# Tuning a nanobody against an anti-sigma factor antagonist

Target, an anti-sigma factor antagonist from Chlamydiota (possibly one domain of it): MGVGLRIELEEVEQRVILRIDGRIDAASAPILDRKINSLIDEQHTHLILDFTRTDYLSSAGMRVLLSAIKKLKPQKGGVVLFGASEEVLEVIRMAGFDKIFRIYSSEKEALQHQSPSK

Starting nanobody: QVQLVESGGGVVQTGDSLMLSCTVSGHTSSIESVGWFRQTPRKQREFVAAIIVLVSYAIYGNSVKGRFTVSRDNAKNMVYLRMNSLKPEDTAVYFCAVKLSLLGNIKGEENYDYWGQGTQVTVSS

The site combines the target's helical Ser59, Met62, Arg63, Leu66, Met94 and Ala95 with its loop residues Ser58, Gly96, Phe97, Lys99 and Ile100. The nanobody meets it mainly through CDR2 and CDR3. Numbering is sequential along each chain and follows no antibody scheme.

All structures and binding changes here are computed predictions, not experimental observations. Each mutant is built on, and compared with, the best design so far, called the incumbent.

## 1. Leu54His and Ile59Val

Q: The Leu54His, Ile59Val mutant and the incumbent bind about equally. True or false?

A: False; predicted binding is far worse. In the incumbent's CDR2, Leu54 rests on the target's Leu66 and Ile59 on its Gly96. The mutant cannot be placed reliably. Added polarity or a shorter side chain could be responsible, and the pairing hides which.

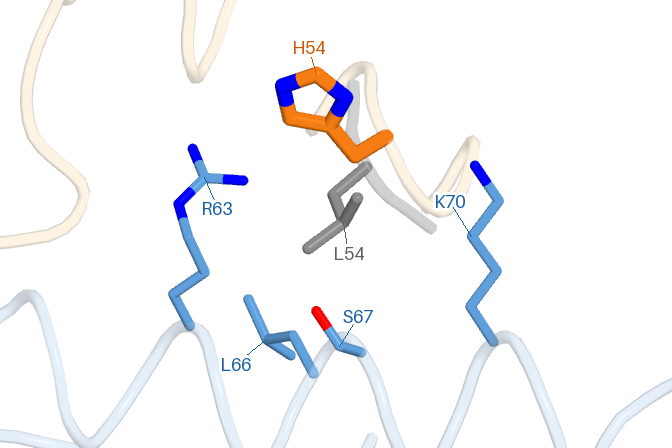
Leu54His laid onto the earlier pose, with the old side chain gray, the new one orange, and the target's Arg63, Leu66, Ser67 and Lys70 blue. Dashes in these pictures mark polar contacts in a single prediction; the description keeps to bonds found in a majority of the models.

## 2. Leu54Val

Q: Does Leu54Val compromise binding?

A: No, it is predicted to roughly match the incumbent, which stays. Valine keeps the hydrophobic contact with the target's Leu66 and adds its Ser67. In CDR3, Leu102 gains the target's Ser59, while Asn105 and Ile106 lose their hold on its Met94 and Ala95. These shifts may offset each other.

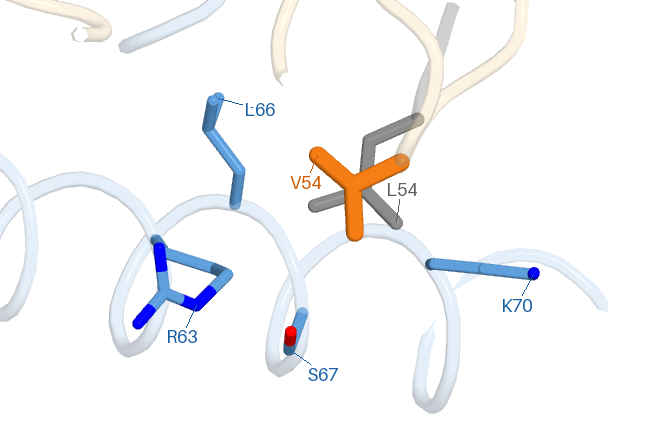
Leu54Val beside the target's Arg63, Leu66, Ser67 and Lys70.

## 3. Ile52Ser and Leu102Met

Q: Is binding better after Ile52Ser and Leu102Met, or not?

A: Not. It is predicted to be much worse. CDR2's Ile52 and CDR3's Leu102 both cover the target's Phe97, and Leu102 also reaches its Met62, Arg63 and Leu66. No dependable pose emerges. Disturbing this hydrophobic cluster is a plausible cause, though neither mutation is isolated.

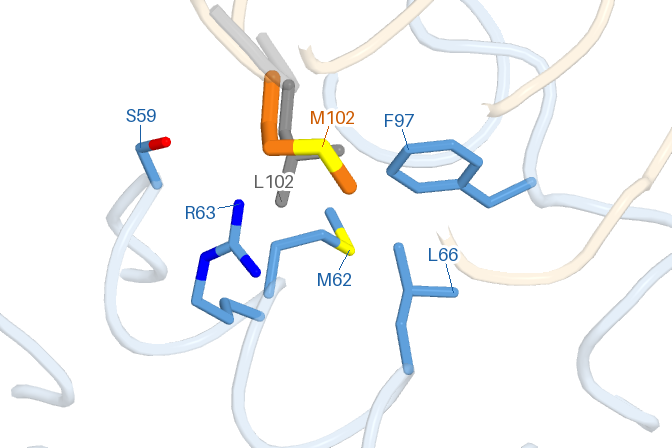
Leu102Met on the earlier pose, near the target's Met62, Arg63, Leu66 and Phe97.

## 4. Tyr112Trp

Q: The Tyr112Trp mutant binds about as well as the incumbent. True or false?

A: False; it is predicted to bind better and becomes the incumbent. Neither tyrosine nor tryptophan at this CDR3 position touches the target consistently, so the contacts do not explain the gain.

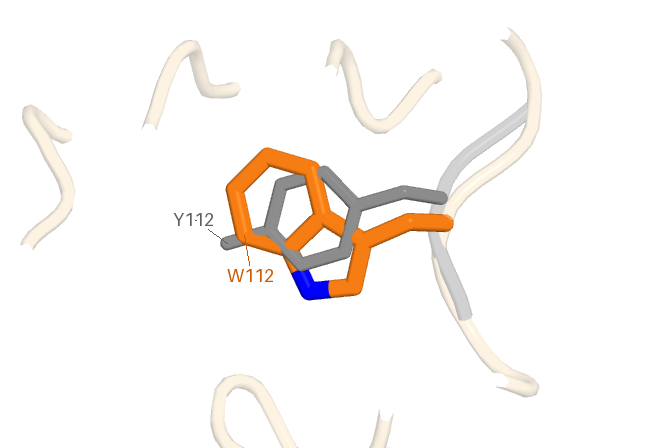
Tyr112Trp, with no target residue close enough to draw.

## 5. Ile52Arg and Tyr57Val

Q: Do Ile52Arg and Tyr57Val compromise binding?

A: Yes, severely, by prediction. The incumbent's CDR2 sets Ile52 against the target's Phe97 and Tyr57 against its Ile100. The mutant's placement is uncertain. Introducing a charge and removing a ring could each spoil this nonpolar packing.

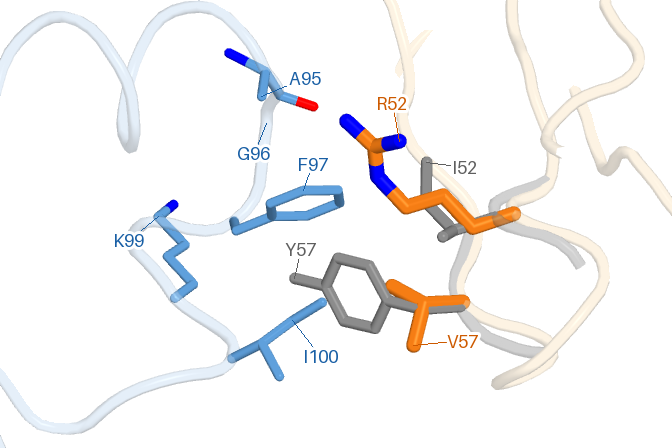
Ile52Arg and Tyr57Val on the earlier pose, near the target's Phe97, Lys99 and Ile100.

## 6. Ile52Leu and Gly104Arg

Q: Is binding better after Ile52Leu and Gly104Arg, or not?

A: Not; the predicted loss is large, and there is no trustworthy pose. Leucine reshapes the side chain facing the target's Phe97. CDR3's Gly104 only grazes the target's Met94 and Ala95, and arginine may crowd that spot or strain the loop. Either mutation could be responsible.

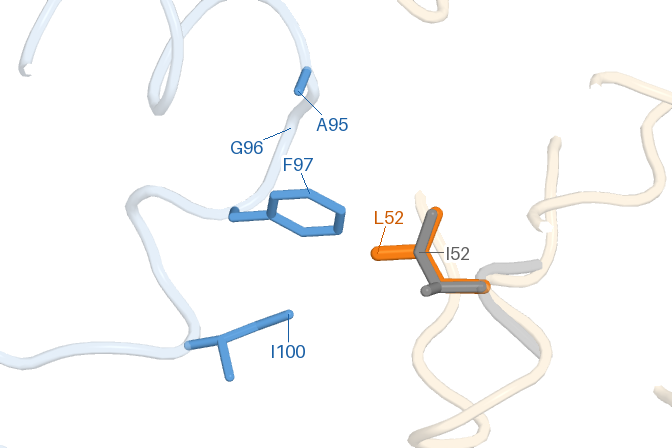
Ile52Leu near the target's Ala95, Gly96, Phe97 and Ile100.

## 7. Glu32Ser

Q: The Glu32Ser mutant and the incumbent bind about equally. True or false?

A: True, as modelled, so the incumbent stays. CDR1's Glu32 forms a salt bridge with the target's Arg63, whereas serine makes no lasting contact. The bridge apparently adds little, perhaps because water competes for both charges.

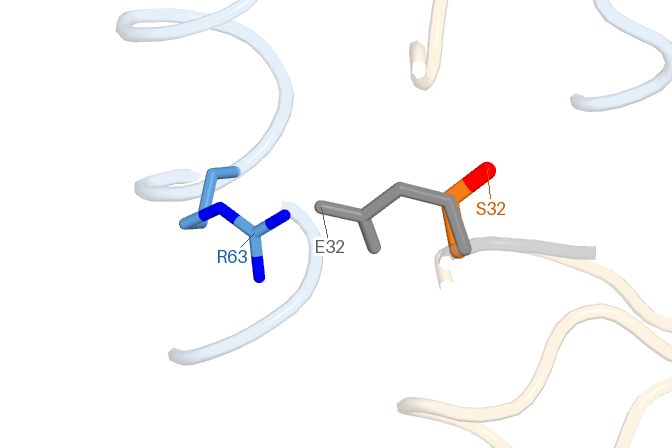
Glu32Ser beside the target's Arg63.

## 8. Leu54Arg and Gly104Asn

Q: Do Leu54Arg and Gly104Asn compromise binding?

A: Yes, predicted binding falls sharply. The incumbent's Leu54 lies against the target's Arg63 and Leu66, while its Gly104 skims the target's Met94 and Ala95. With no reliable mutant pose, repulsion between arginines and loss of glycine's flexibility both remain possible causes.

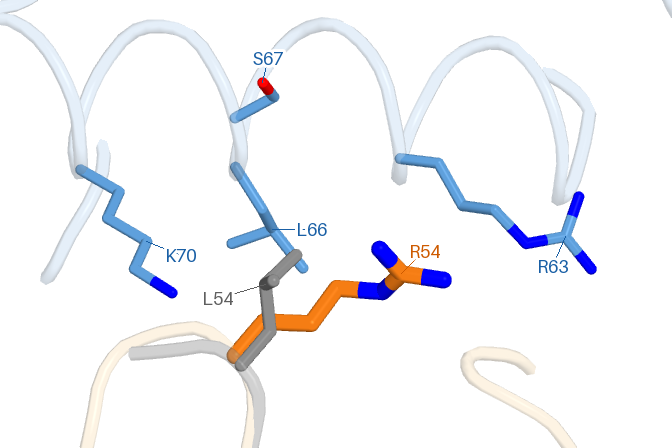
Leu54Arg near the target's Arg63, Leu66, Ser67 and Lys70.

## 9. Leu54Glu

Q: Is binding better after Leu54Glu, or not?

A: Not. It is computed to be far worse. Glutamate forms a salt bridge with the target's Arg63, but binder positions 54 and 102 both lose the target's Leu66. Since valine is tolerated here, hydrophobic cover for Leu66 seems worth more than a charge pair.

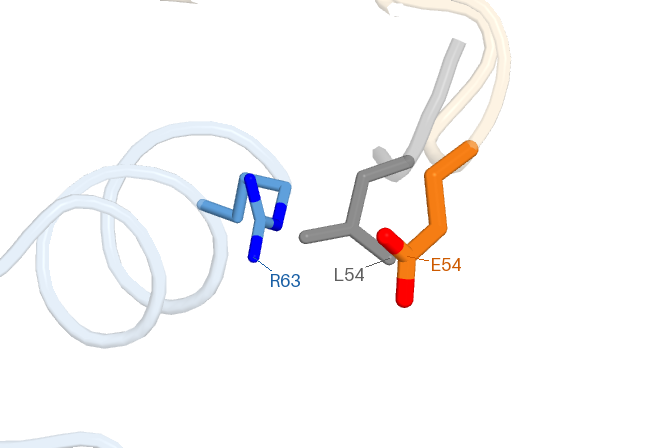
Leu54Glu beside the target's Arg63, with the old binder laid onto the new pose.

## 10. Tyr57Arg

Q: The Tyr57Arg mutant and the incumbent bind about equally. True or false?

A: False; the mutant is expected to bind much worse. The binder's Tyr57 leans on the target's Ile100, and with arginine the complex cannot be modelled confidently. A flexible, positive side chain probably substitutes poorly for the ring, especially near the target's Lys99.

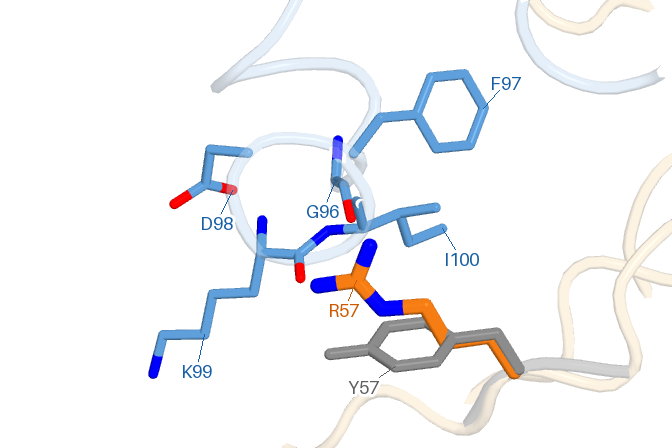
Tyr57Arg on the earlier pose, near the target's Phe97, Asp98, Lys99 and Ile100.

## 11. Leu102Gln

Q: Does Leu102Gln compromise binding?

A: Yes, heavily, according to the prediction. Glutamine retains the target's Met62 and Phe97 and gains its Ser59, including a hydrogen bond involving the backbone. However, it loses leucine's contacts with the target's Arg63 and Leu66. A polar amide likely suits this greasy patch poorly.

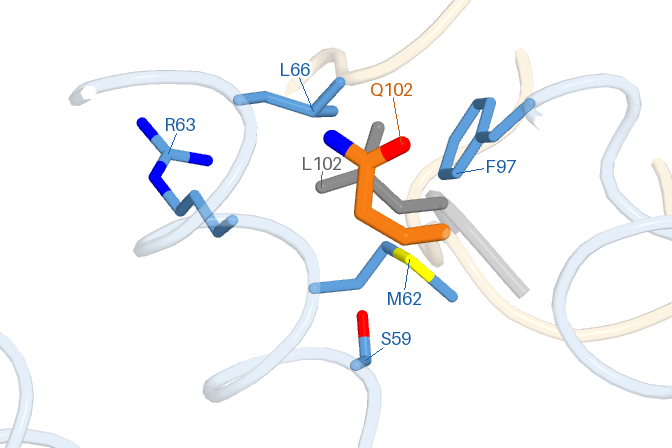
Leu102Gln among the target's Ser59, Met62, Arg63, Leu66 and Phe97.

## 12. Leu103Val

Q: Is binding better after Leu103Val, or not?

A: Better, yes, as predicted, and the mutant becomes the incumbent. This CDR3 position keeps the target's Ser59 and trades its Ser58 and Met62 for Val91. The binder's Leu54 gains the target's Ser67, its Val55 gains the target's Ile100, and its Leu102 forms a backbone hydrogen bond to the target's Ser59. The smaller side chain may let both loops settle closer.

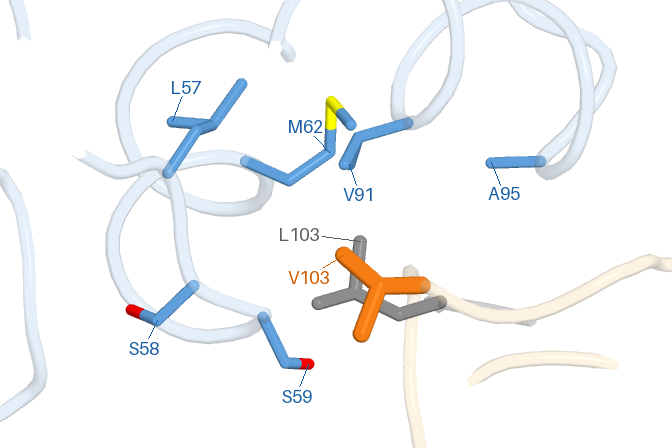
Leu103Val near the target's Ser58, Ser59, Met62 and Val91.

## 13. Tyr57Phe

Q: The Tyr57Phe mutant binds about as well as the incumbent. True or false?

A: False; predicted binding is worse. The ring still meets the target's Ile100, but the binder's Val55 no longer does. Tyrosine's hydroxyl may help position CDR2, although no hydrogen bond to the target accounts for this.

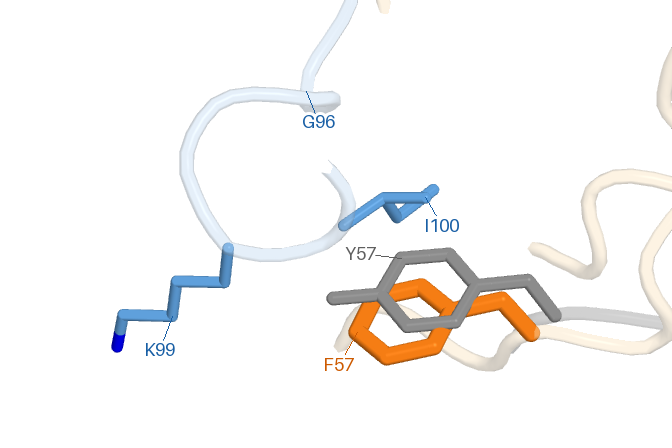
Tyr57Phe near the target's Gly96, Lys99 and Ile100.

## 14. Glu32Trp

Q: Does Glu32Trp compromise binding?

A: Yes, the modelled loss is large. Tryptophan replaces the salt-bridge partner of the target's Arg63, and no convincing pose results. Because serine gives up that bridge at little cost, bulk is the likelier problem.

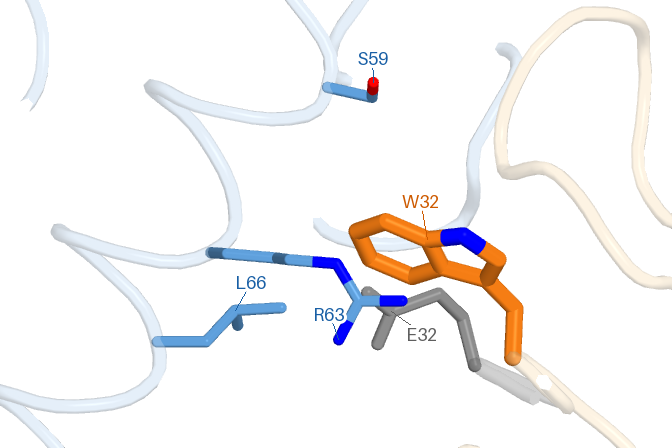
Glu32Trp near the target's Ser59, Arg63 and Leu66.

## 15. Val53Pro and Ile106Val

Q: Is binding better after Val53Pro and Ile106Val, or not?

A: Better, yes, by prediction, and both mutations carry forward. CDR2's position 53 makes no steady contact before or after. In CDR3, Val106 preserves isoleucine's backbone-to-backbone hydrogen bond with the target's Met94 and its packing against Ala95. The binder's Tyr57 gains the target's Phe97, while its Leu54 and Leu102 lose packing on the target's Ser67 and Ser59, respectively. Proline might stiffen CDR2, but neither mutation can be credited alone.

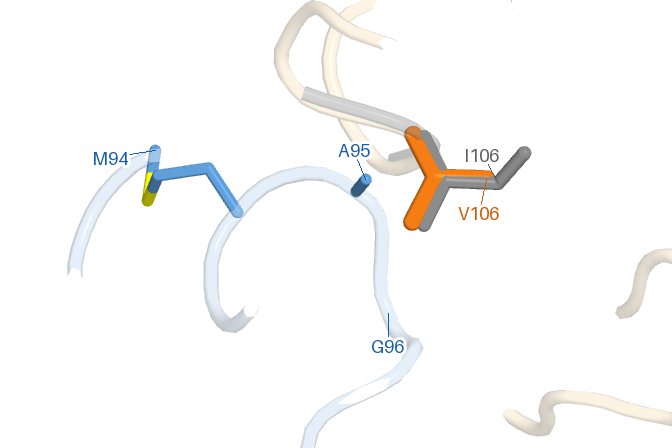
Ile106Val beside the target's Met94, Ala95 and Gly96.

## 16. Asn105His

Q: The Asn105His mutant and the incumbent bind about equally. True or false?

A: False; the mutant is predicted to bind worse. Both side chains at this CDR3 position rest on the target's Met94, so the contacts leave the decline unexplained.

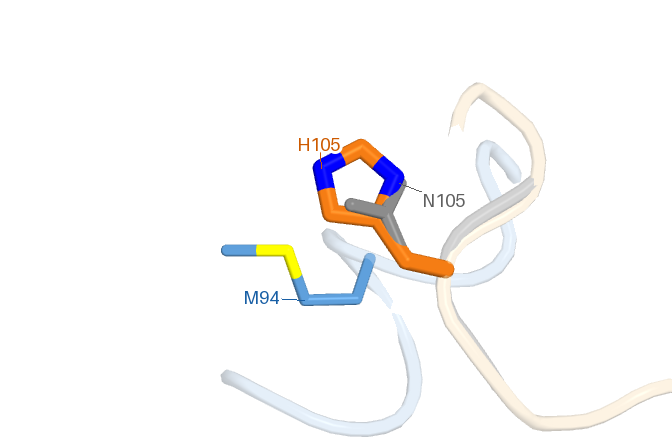
Asn105His beside the target's Met94.

## 17. Ser101Tyr

Q: Does Ser101Tyr compromise binding?

A: Yes, predicted binding is far worse. CDR3's Ser101 just brushes the target's Ser59, whereas tyrosine packs against it. The added contact does not explain the loss, though the large ring might strain the loop.

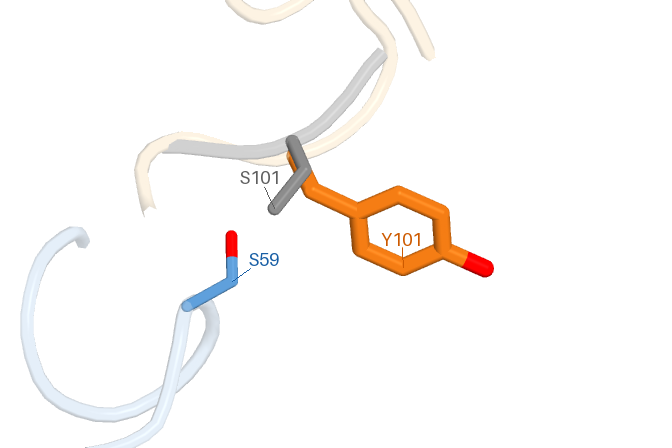
Ser101Tyr beside the target's Ser59.

## What this target wants

The best design carries Val53Pro, Leu103Val, Ile106Val and Tyr112Trp. It has a confidently modelled interface and is predicted to bind far better than the starting nanobody.

Final sequence: QVQLVESGGGVVQTGDSLMLSCTVSGHTSSIESVGWFRQTPRKQREFVAAIIPLVSYAIYGNSVKGRFTVSRDNAKNMVYLRMNSLKPEDTAVYFCAVKLSLVGNVKGEENWDYWGQGTQVTVSS

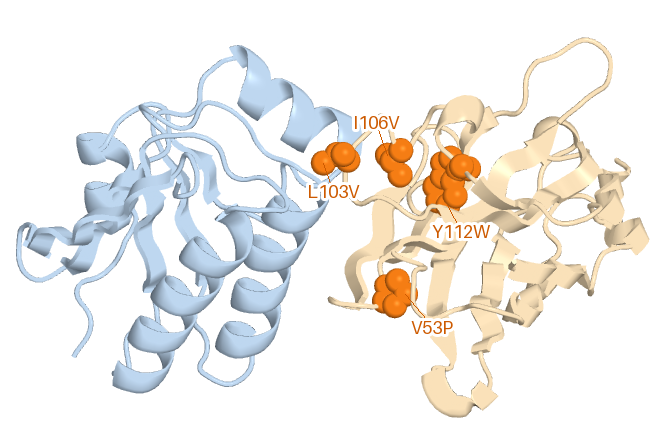
The final complex, with the target pale blue, the binder pale orange and the changed side chains as orange spheres.

The predictions favor hydrophobic cover for the target's Met62, Leu66, Phe97 and Ile100. The binder supplies it through Leu102, leucine or valine at 54, Val55, Ile52 and Tyr57, where tyrosine outperforms phenylalanine. Ile52 is never changed alone, so its own importance is uncertain.

In the binder's CDR3, the predictions prefer compact valine at 103, small serine at 101 and asparagine over histidine at 105, while the backbone at 106 stays bonded to the target's Met94. Trp112 helps without steady contact, and Pro53 and Val106 are supported only as a pair.

They disfavor bulky rings at binder positions 32 and 101, and charged or polar replacements at 54, 57 and 102. The salt bridge to the target's Arg63 looks optional, and a new salt bridge or hydrogen bond appears to be a poor trade for packing against its Leu66.